# Swaps in a nanobody directed at an archaeal RNA methyltransferase

A site that mixes exposed hydrocarbon with charged side chains and free backbone groups poses a double problem: a binder must cover the nonpolar surface while replacing the water it strips from the polar atoms. The target here, a putative ribosomal RNA large subunit methyltransferase H from Archaea, presented such a site. All structures were modelled, and every effect on binding is a prediction rather than a measurement.

Target sequence: MIKIAALGKIRDPHIKAVFEEYVKRLKTSIARVEIETVKDGKRLLKRLKKEDLVVVLDREGSCLSSVELAGFIREHMLTRDILFIIGGPEGLDEDLLKRADHRLSLSKMTFTSQMTCLILIEQLYRAFTIIKGGSYHR

Starting nanobody: QVQLVETGGGLVQPGGSLKLSCAASGSTFRIGLAGWYRQAPGKQRELVATMFGDGSTYSEDSVKGRFTISRDNAKNTVYLQMNSLKPEDTAVYYCNARLDDPDGRPYWGQGTQVTVSS

This is the structural model for those sequences.
Amino acid sequence: MIKIAALGKIRDPHIKAVFEEYVKRLKTSIARVEIETVKDGKRLLKRLKKEDLVVVLDREGSCLSSVELAGFIREHMLTRDILFIIGGPEGLDEDLLKRADHRLSLSKMTFTSQMTCLILIEQLYRAFTIIKGGSYHR
Amino acid sequence: QVQLVETGGGLVQPGGSLKLSCAASGSTFRIGLAGWYRQAPGKQRELVATMFGDGSTYSEDSVKGRFTISRDNAKNTVYLQMNSLKPEDTAVYYCNARLDDPDGRPYWGQGTQVTVSS
């Protein structure tokens, strides 16, 4: 299972429409995907299961290629729930960072949380097409 | 209680074939995401094949062209067809699966031994 927890809401209707299209592609094709907006990281931290594979999105994290992200998902998707956490304007709670099993960077550049959500969901779709041998990834 | 039961392991000569079965019991939900893993003596457990909920499949490079994962929804069973077996395929083979239930938690079978020996 793939879970996405965002500490911010997608407000732009165009970003939301494209995001929802990729969510639909994922759910139709491959995997159970759950997405939620959370108010604060402390409440999210209390709900985390010990067996969750927690990945925080952080500019200072490891910058993976699309192929490397696909490999990471293939390795864990059957046996673990992979939870991606996207921080809000104030960043991530220190206790969430300590809980994280991995810190992932989408880029050295800074993106809004809305754009981060969109880029992440597109890269997740791409990762599954790589795993399955589809033509979306070139 | 949900249980995954693997069958079909055994001793086979190099170049031979085996078909493993993984049957889900104790639930009315179908197998969704499923995979076969293997663990050779002294080695880490490794993924060999995956079945996605939409019926698409993936076999890892080490077994591509030789191993094929498939399913029978009526029997709630996932299979691993193993052809052109080599001594290096000797391992305990484990089924892992998530059912299409609300929780979607993964289950492991107990494993079945495959031995390829001349």
């Amino acid at each position: 299972m793939i879970k996405i927890a965002a500490l911010g809401k997608i407000r732009d209707p165009h970003i939301k429409a494209v995001f929802e299209e990729y969510v639909k592609r994922l759910k139709t094709s491959i995997a159970r995907v759950e997405i939620e907006t959370v108010k604060d990281g402390k409440r999210l931290l209390k709900r985390l299961k010990k067996e969750d594979l927690v990945v925080v999105l952080d500019r200072e994290g490891s910058c993976l290629s699309s192929v490397e992200l696909a490999g990471f998902i293939r390795e864990h998707m059957l046996t673990r729930d992979i939870l991606f956490i996207i921080g809000g304007p104030e960043g991530l709670d220190e206790d969430l960072l300590k809980r994280a099993d991995h810190r992932l960077s989408l880029s050295k550049m800074t993106f809004t949380s809305q754009m981060t959500c969109l880029i992440l969901i597109e890269q997740l779709y791409r990762a599954f097409t790589i795993i399955k041998g589809g033509s979306y990834h070139r | 209680q949900v249980q995954l039961v693997e069958t079909g392991g055994g001793l086979v000569q190099p170049g031979g074939s085996l078909k493993l079965s993984c049957a889900a019991s104790g639930s009315t939900f179908r197998i969704g995401l499923a995979g076969w893993y293997r663990q050779a003596p002294g080695k880490q457990r490794e993924l060999v094949a995956t079945m996605f909920g939409d019926g698409s499949t993936y076999s890892e490079d080490s077994v591509k062209g030789r191993f094929t994962i498939s399913r029978d929804n009526a029997k709630n069973t996932v299979y691993l067809q193993m052809n052109s077996l080599k001594p290096e395929d000797t391992a305990v083979y484990y089924c892992n699966a998530r059912l299409d239930d609300p929780d979607g938690r993964p289950y492991w079978g107990q494993g079945t031994q495959v031995t390829v020996s001349s």

Numbering runs sequentially along each chain, not by an antibody scheme. Initially, binder L33, Y37, L47 and T50 surrounded target L78, while CDR3 reached toward target R32 and D81. A script chose the swaps and applied them to the template, meaning the best design so far.

## D103V/P106K

With D103V/P106K, predicted affinity diminished relative to the template. In CDR3, V103 grazed target R32 where the aspartate had grazed M1, and K106 lay against target T79 as the proline had. Binder R98 gained contact with target M1 but lost its hydrogen bonds to the backbone of M77 and L78. That loss may explain the result, although neither swap was isolated.

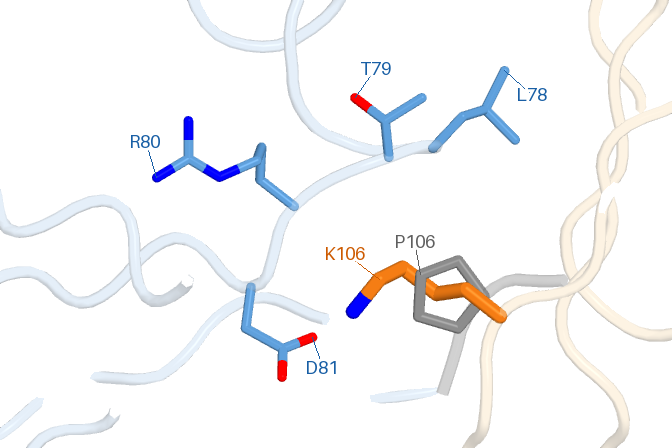
P106K beside target L78, T79, R80 and D81, with the old side chain gray, the new one orange and the target residues blue. The close-ups each come from a single predicted structure, whose polar contacts are dashed; the text counts only contacts that most of the models share.

## A34P

Against the template, A34P was predicted to lose heavily on binding. The CDR1 alanine had only brushed target L78, yet the variant could not be placed reliably. Proline lacks an amide hydrogen and restricts the backbone, so it may have distorted this segment.

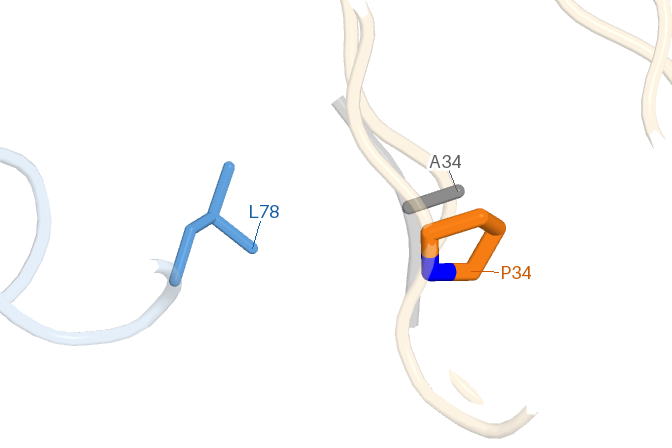
A34P beside target L78.

## L33I/F52S

When L33I/F52S was applied, modelled binding fell sharply, and no dependable complex emerged. Binder L33 had covered target M77 and L78, while F52 in CDR2 had rested against M77, F128, I131 and K132. A small, polar serine probably could not replace that ring, though the altered branching at 33 may also have mattered.

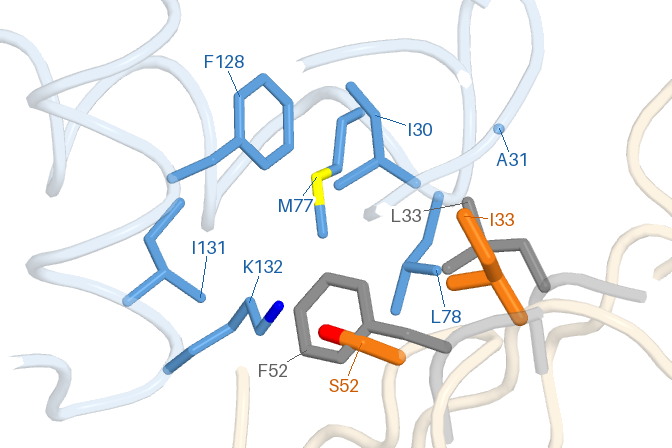
L33I/F52S among target residues including M77, L78, F128, I131 and K132.

## A34G/P106F

Predicted affinity was greatly diminished by A34G/P106F. The template's A34 had lightly touched target L78, and its P106 had sat on T79; the variant's contacts were uncertain. Both swaps free the backbone, so loosening of CDR1, CDR3 or both is a possible cause.

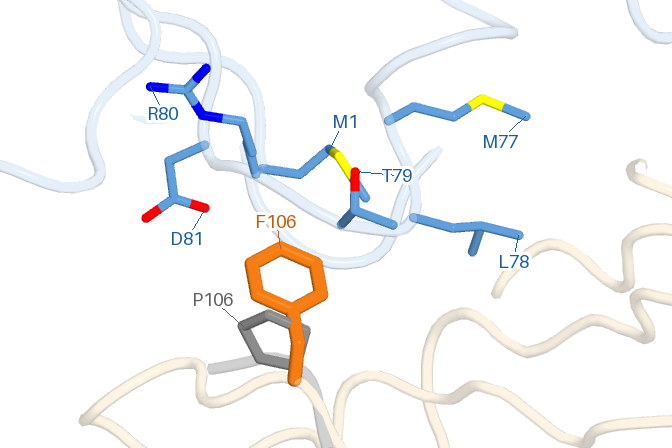
P106F near target M1 and the stretch from M77 to D81.

## G35N/D54L

G35N/D54L likely lost to the template by a wide margin in predicted binding, and its orientation was unresolved. Leucine could not keep the salt bridge from binder D54 to target K132, while asparagine added polar bulk where G35 had skirted target L78. Either could have been responsible.

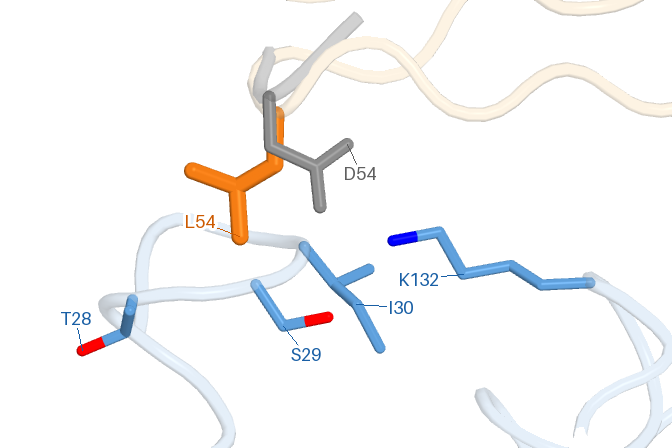
D54L, laid onto the earlier design's pose, with target T28, S29, I30 and K132.

## G35S/D101H

With G35S/D101H applied, expected binding dropped steeply, leaving no credible arrangement. Binder D101 had bonded to target R32 through its backbone, which histidine could in principle also do. Crowding at position 35 near target L78, or the loss of negative charge near R32, may have been the cost.

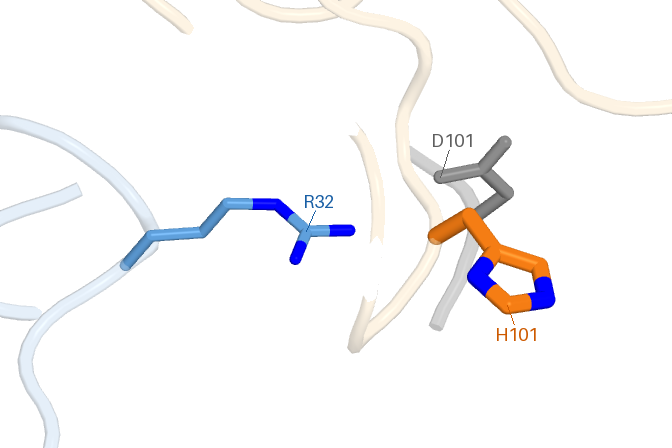
D101H beside target R32.

## G53L/P106L

G53L/P106L roughly retained the template's predicted affinity and was not carried forward. L53 reached target I30 and A31, where glycine had made no lasting contact, and L106 covered L78 as well as T79. Binder N96 gained a hydrogen bond to the target backbone at L78, but R98 lost its bonds to M77 and L78. The gains and losses plausibly cancelled.

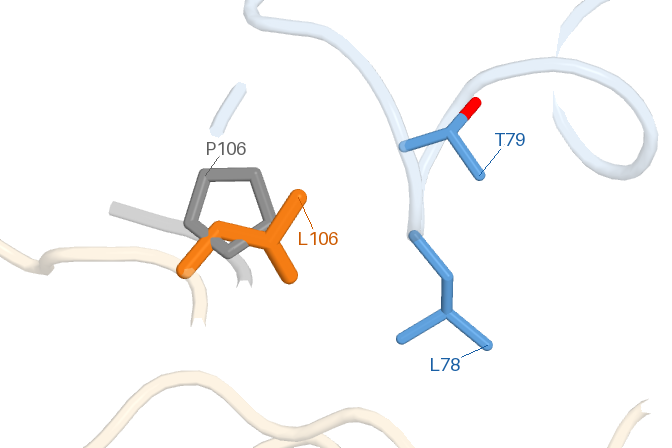
P106L with target L78 and T79.

## D54S/S56M

Against the template, D54S/S56M was a heavy loser in computed binding and yielded no trustworthy structure. Both CDR2 positions had faced target K132, D54 through a salt bridge and S56 only glancingly. Removing the charge is a reasonable explanation, but the bulkier methionine cannot be excluded.

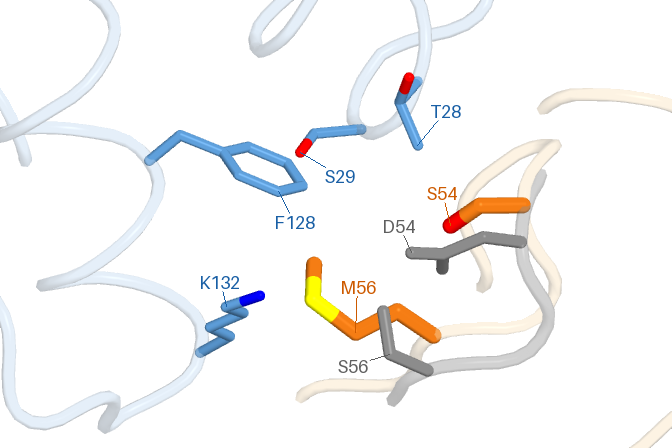
D54S/S56M near target T28, S29, F128 and K132.

## Y58D/R98Q

Once Y58D/R98Q was introduced, predicted binding went far down, with no settled placement. Binder Y58 had lain against target R74 and I131. R98 had bonded to the target backbone at M77, L78 and R80 and paired with D81. Aspartate lacks the ring, and glutamine lacks arginine's charge and reach, so both swaps may have contributed.

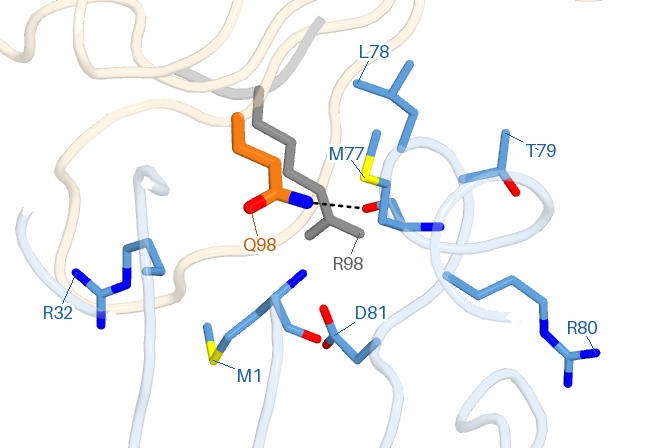
R98Q with target M1, R32 and residues M77 to D81.

## A34V/P102R

Computed affinity was about unchanged by A34V/P102R, and the template stood. V34 brushed target L78 as alanine had, and R102 kept the backbone hydrogen bond to target R32, although binder Y37 lost contact with T79. Position 34 thus appeared to accept a modestly larger side chain.

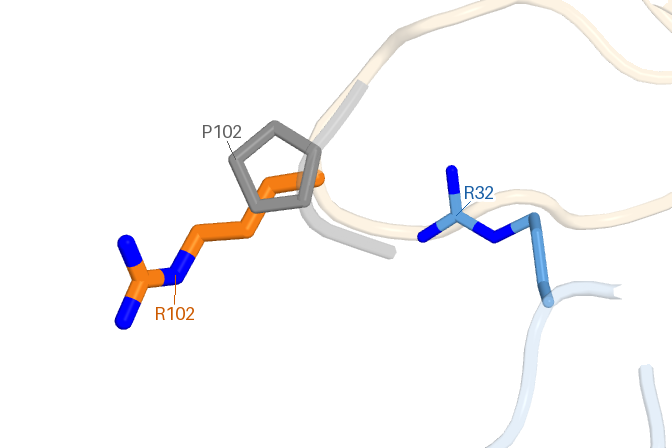
P102R, from the paired swap, beside target R32.

## P102R

Alone, P102R likely tied with the template on modelled binding and was not adopted. The hydrogen bond to target R32 again persisted. Because it came from the binder's main chain, the side chain probably mattered little.

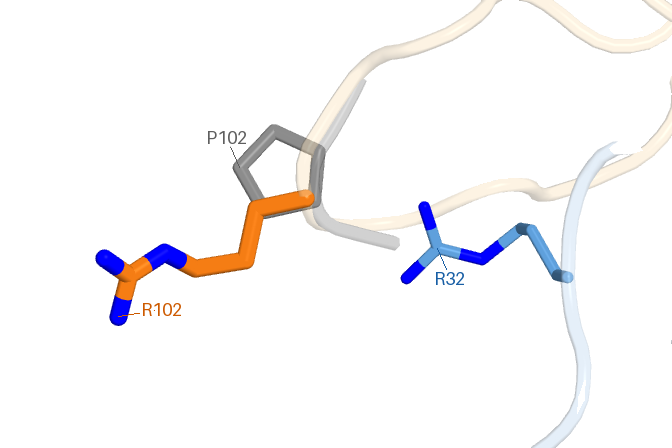
The single swap P102R beside target R32.

## G35T/Y58W

When G35T/Y58W was applied, expected binding declined severely and the complex became uncertain. Tryptophan may have fitted poorly where tyrosine had met target R74 and I131, or threonine may have crowded target L78. Every design replacing binder G35 had fared badly, suggesting a need for glycine, but each carried a second swap.

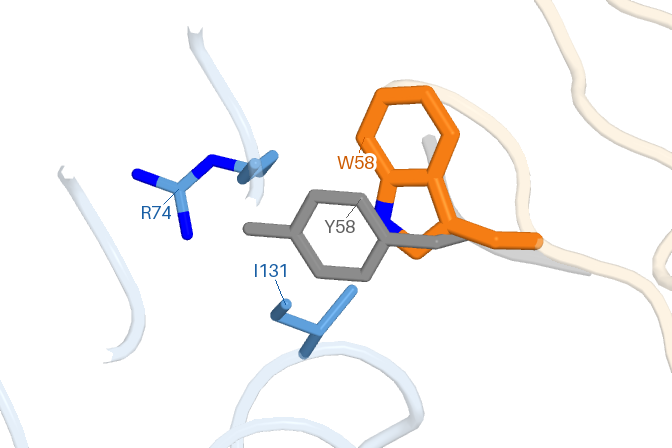
Y58W with target R74 and I131.

## G104N

With G104N, predicted affinity improved, and this design became the template. The CDR3 glycine had scarcely reached target R32, whereas asparagine lay against both M1 and R32. Its small polar side chain probably added contact with these strand residues while remaining compatible with water and the nearby charge.

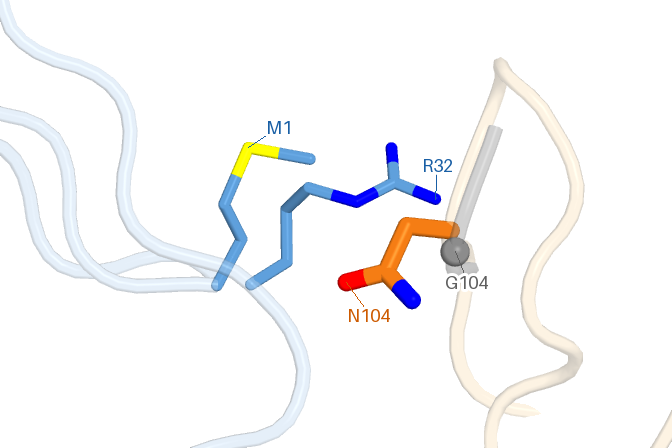
G104N with target M1 and R32.

## T50D

Against the new template, T50D was predicted to lose badly, and no reliable binding mode was found. Binder T50 in CDR2 had pressed against target L78. A carboxylate there would presumably have to shed water beside a hydrocarbon that offers no compensating charge.

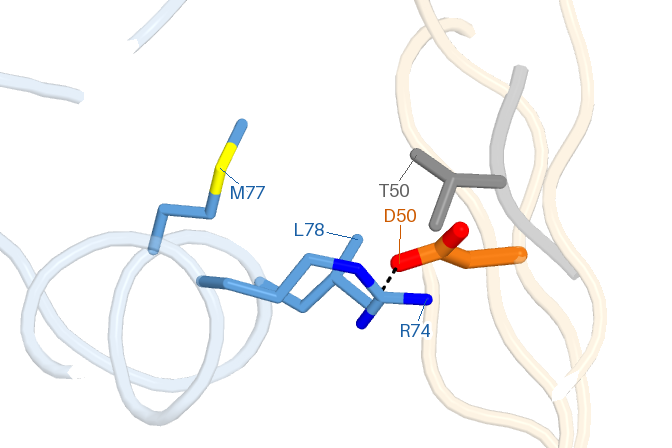
T50D near target R74, M77 and L78.

## S56L

With S56L applied, modelled binding went down. In this template, binder S56 formed a hydrogen bond to target K132, whereas leucine merely leaned on the lysine. Nonpolar contact seemed a poor substitute for a hydroxyl beside that charged group.

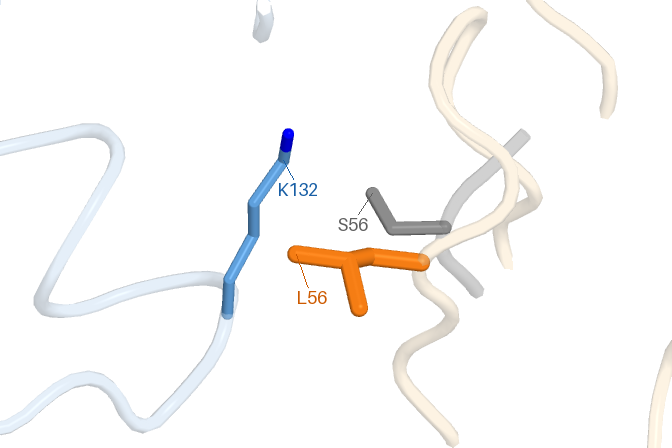
S56L beside target K132.

## R98K

R98K greatly diminished predicted affinity and left the binder without a convincing placement. Lysine kept the charge that had paired with target D81, so charge alone was apparently insufficient. Arginine's broad, flat guanidinium group was probably needed to bond with the backbone of target M77, L78 and R80 together.

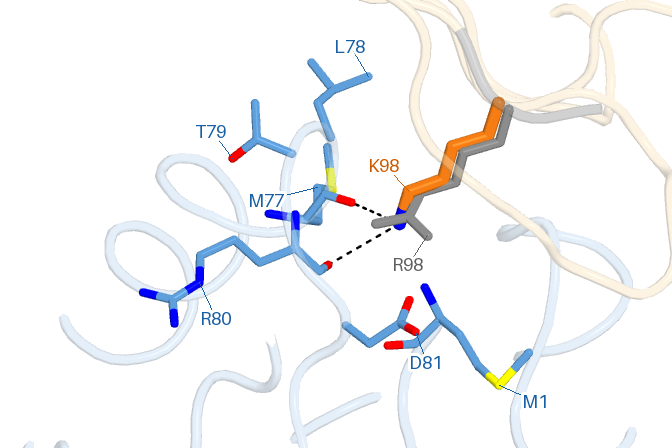
R98K with target M1 and residues M77 to D81.

## T50V/G53P

Against the template, T50V/G53P likely won on computed binding, and both swaps were kept. V50 covered target M77 as well as L78, and P53 rested on I30 where glycine had grazed S29. Binder L47 shifted from target L78 to R74, Y58 gained a hydrogen bond to R74, and S56 settled against K132. Exchanging threonine's hydroxyl for a methyl plausibly suited the nonpolar patch, consistent with T50D, and proline may have stiffened CDR2. Neither swap could be credited alone.

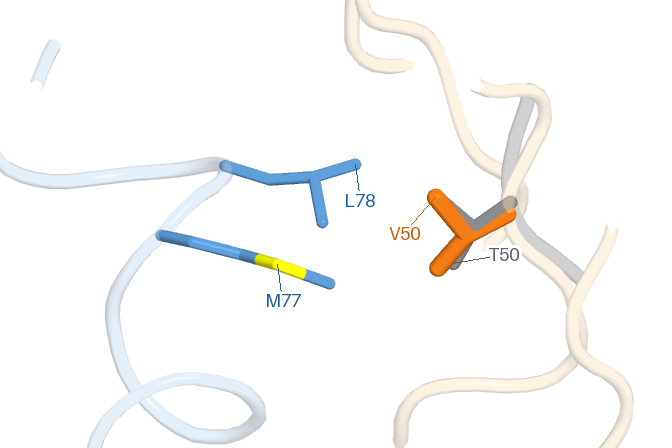
T50V with target M77 and L78.

## T50V/G53P/G104N and the demands of the site

The best design overall combined T50V/G53P/G104N. It was predicted to bind far better than the starting nanobody, and its interface was modelled with confidence.

Final sequence: QVQLVETGGGLVQPGGSLKLSCAASGSTFRIGLAGWYRQAPGKQRELVAVMFPDGSTYSEDSVKGRFTISRDNAKNTVYLQMNSLKPEDTAVYYCNARLDDPDNRPYWGQGTQVTVSS

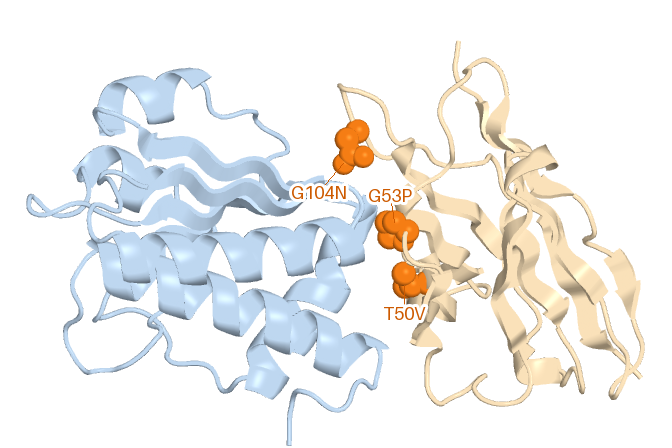
The whole final complex, with the target pale blue, the binder pale orange and the side chains of T50V/G53P/G104N as orange spheres.

The predictions favored a nonpolar cover for target M77, L78 and T79, supplied by binder L33, Y37, V50, P106 and W108, with aromatic F52 extending it to target F128 and I131. Around this core they favored matched polar groups: arginine specifically at binder 98 for the target backbone and D81, aspartate at 54 and serine at 56 for target K132, and Y58 and E60 for target R74. At the edges, the preferred design placed proline at 53 against target I30 and asparagine at 104 against M1 and R32, with binder D100 and the backbone of 101 and 102 also holding R32.

The predictions argued against aspartate at binder 50, proline at 34, leucine at 56 and even lysine at 98. On the weaker evidence of paired swaps, they also favored leaving G35, F52, D54 and Y58 intact, and avoiding changes that add packing at the expense of R98's hydrogen bonds.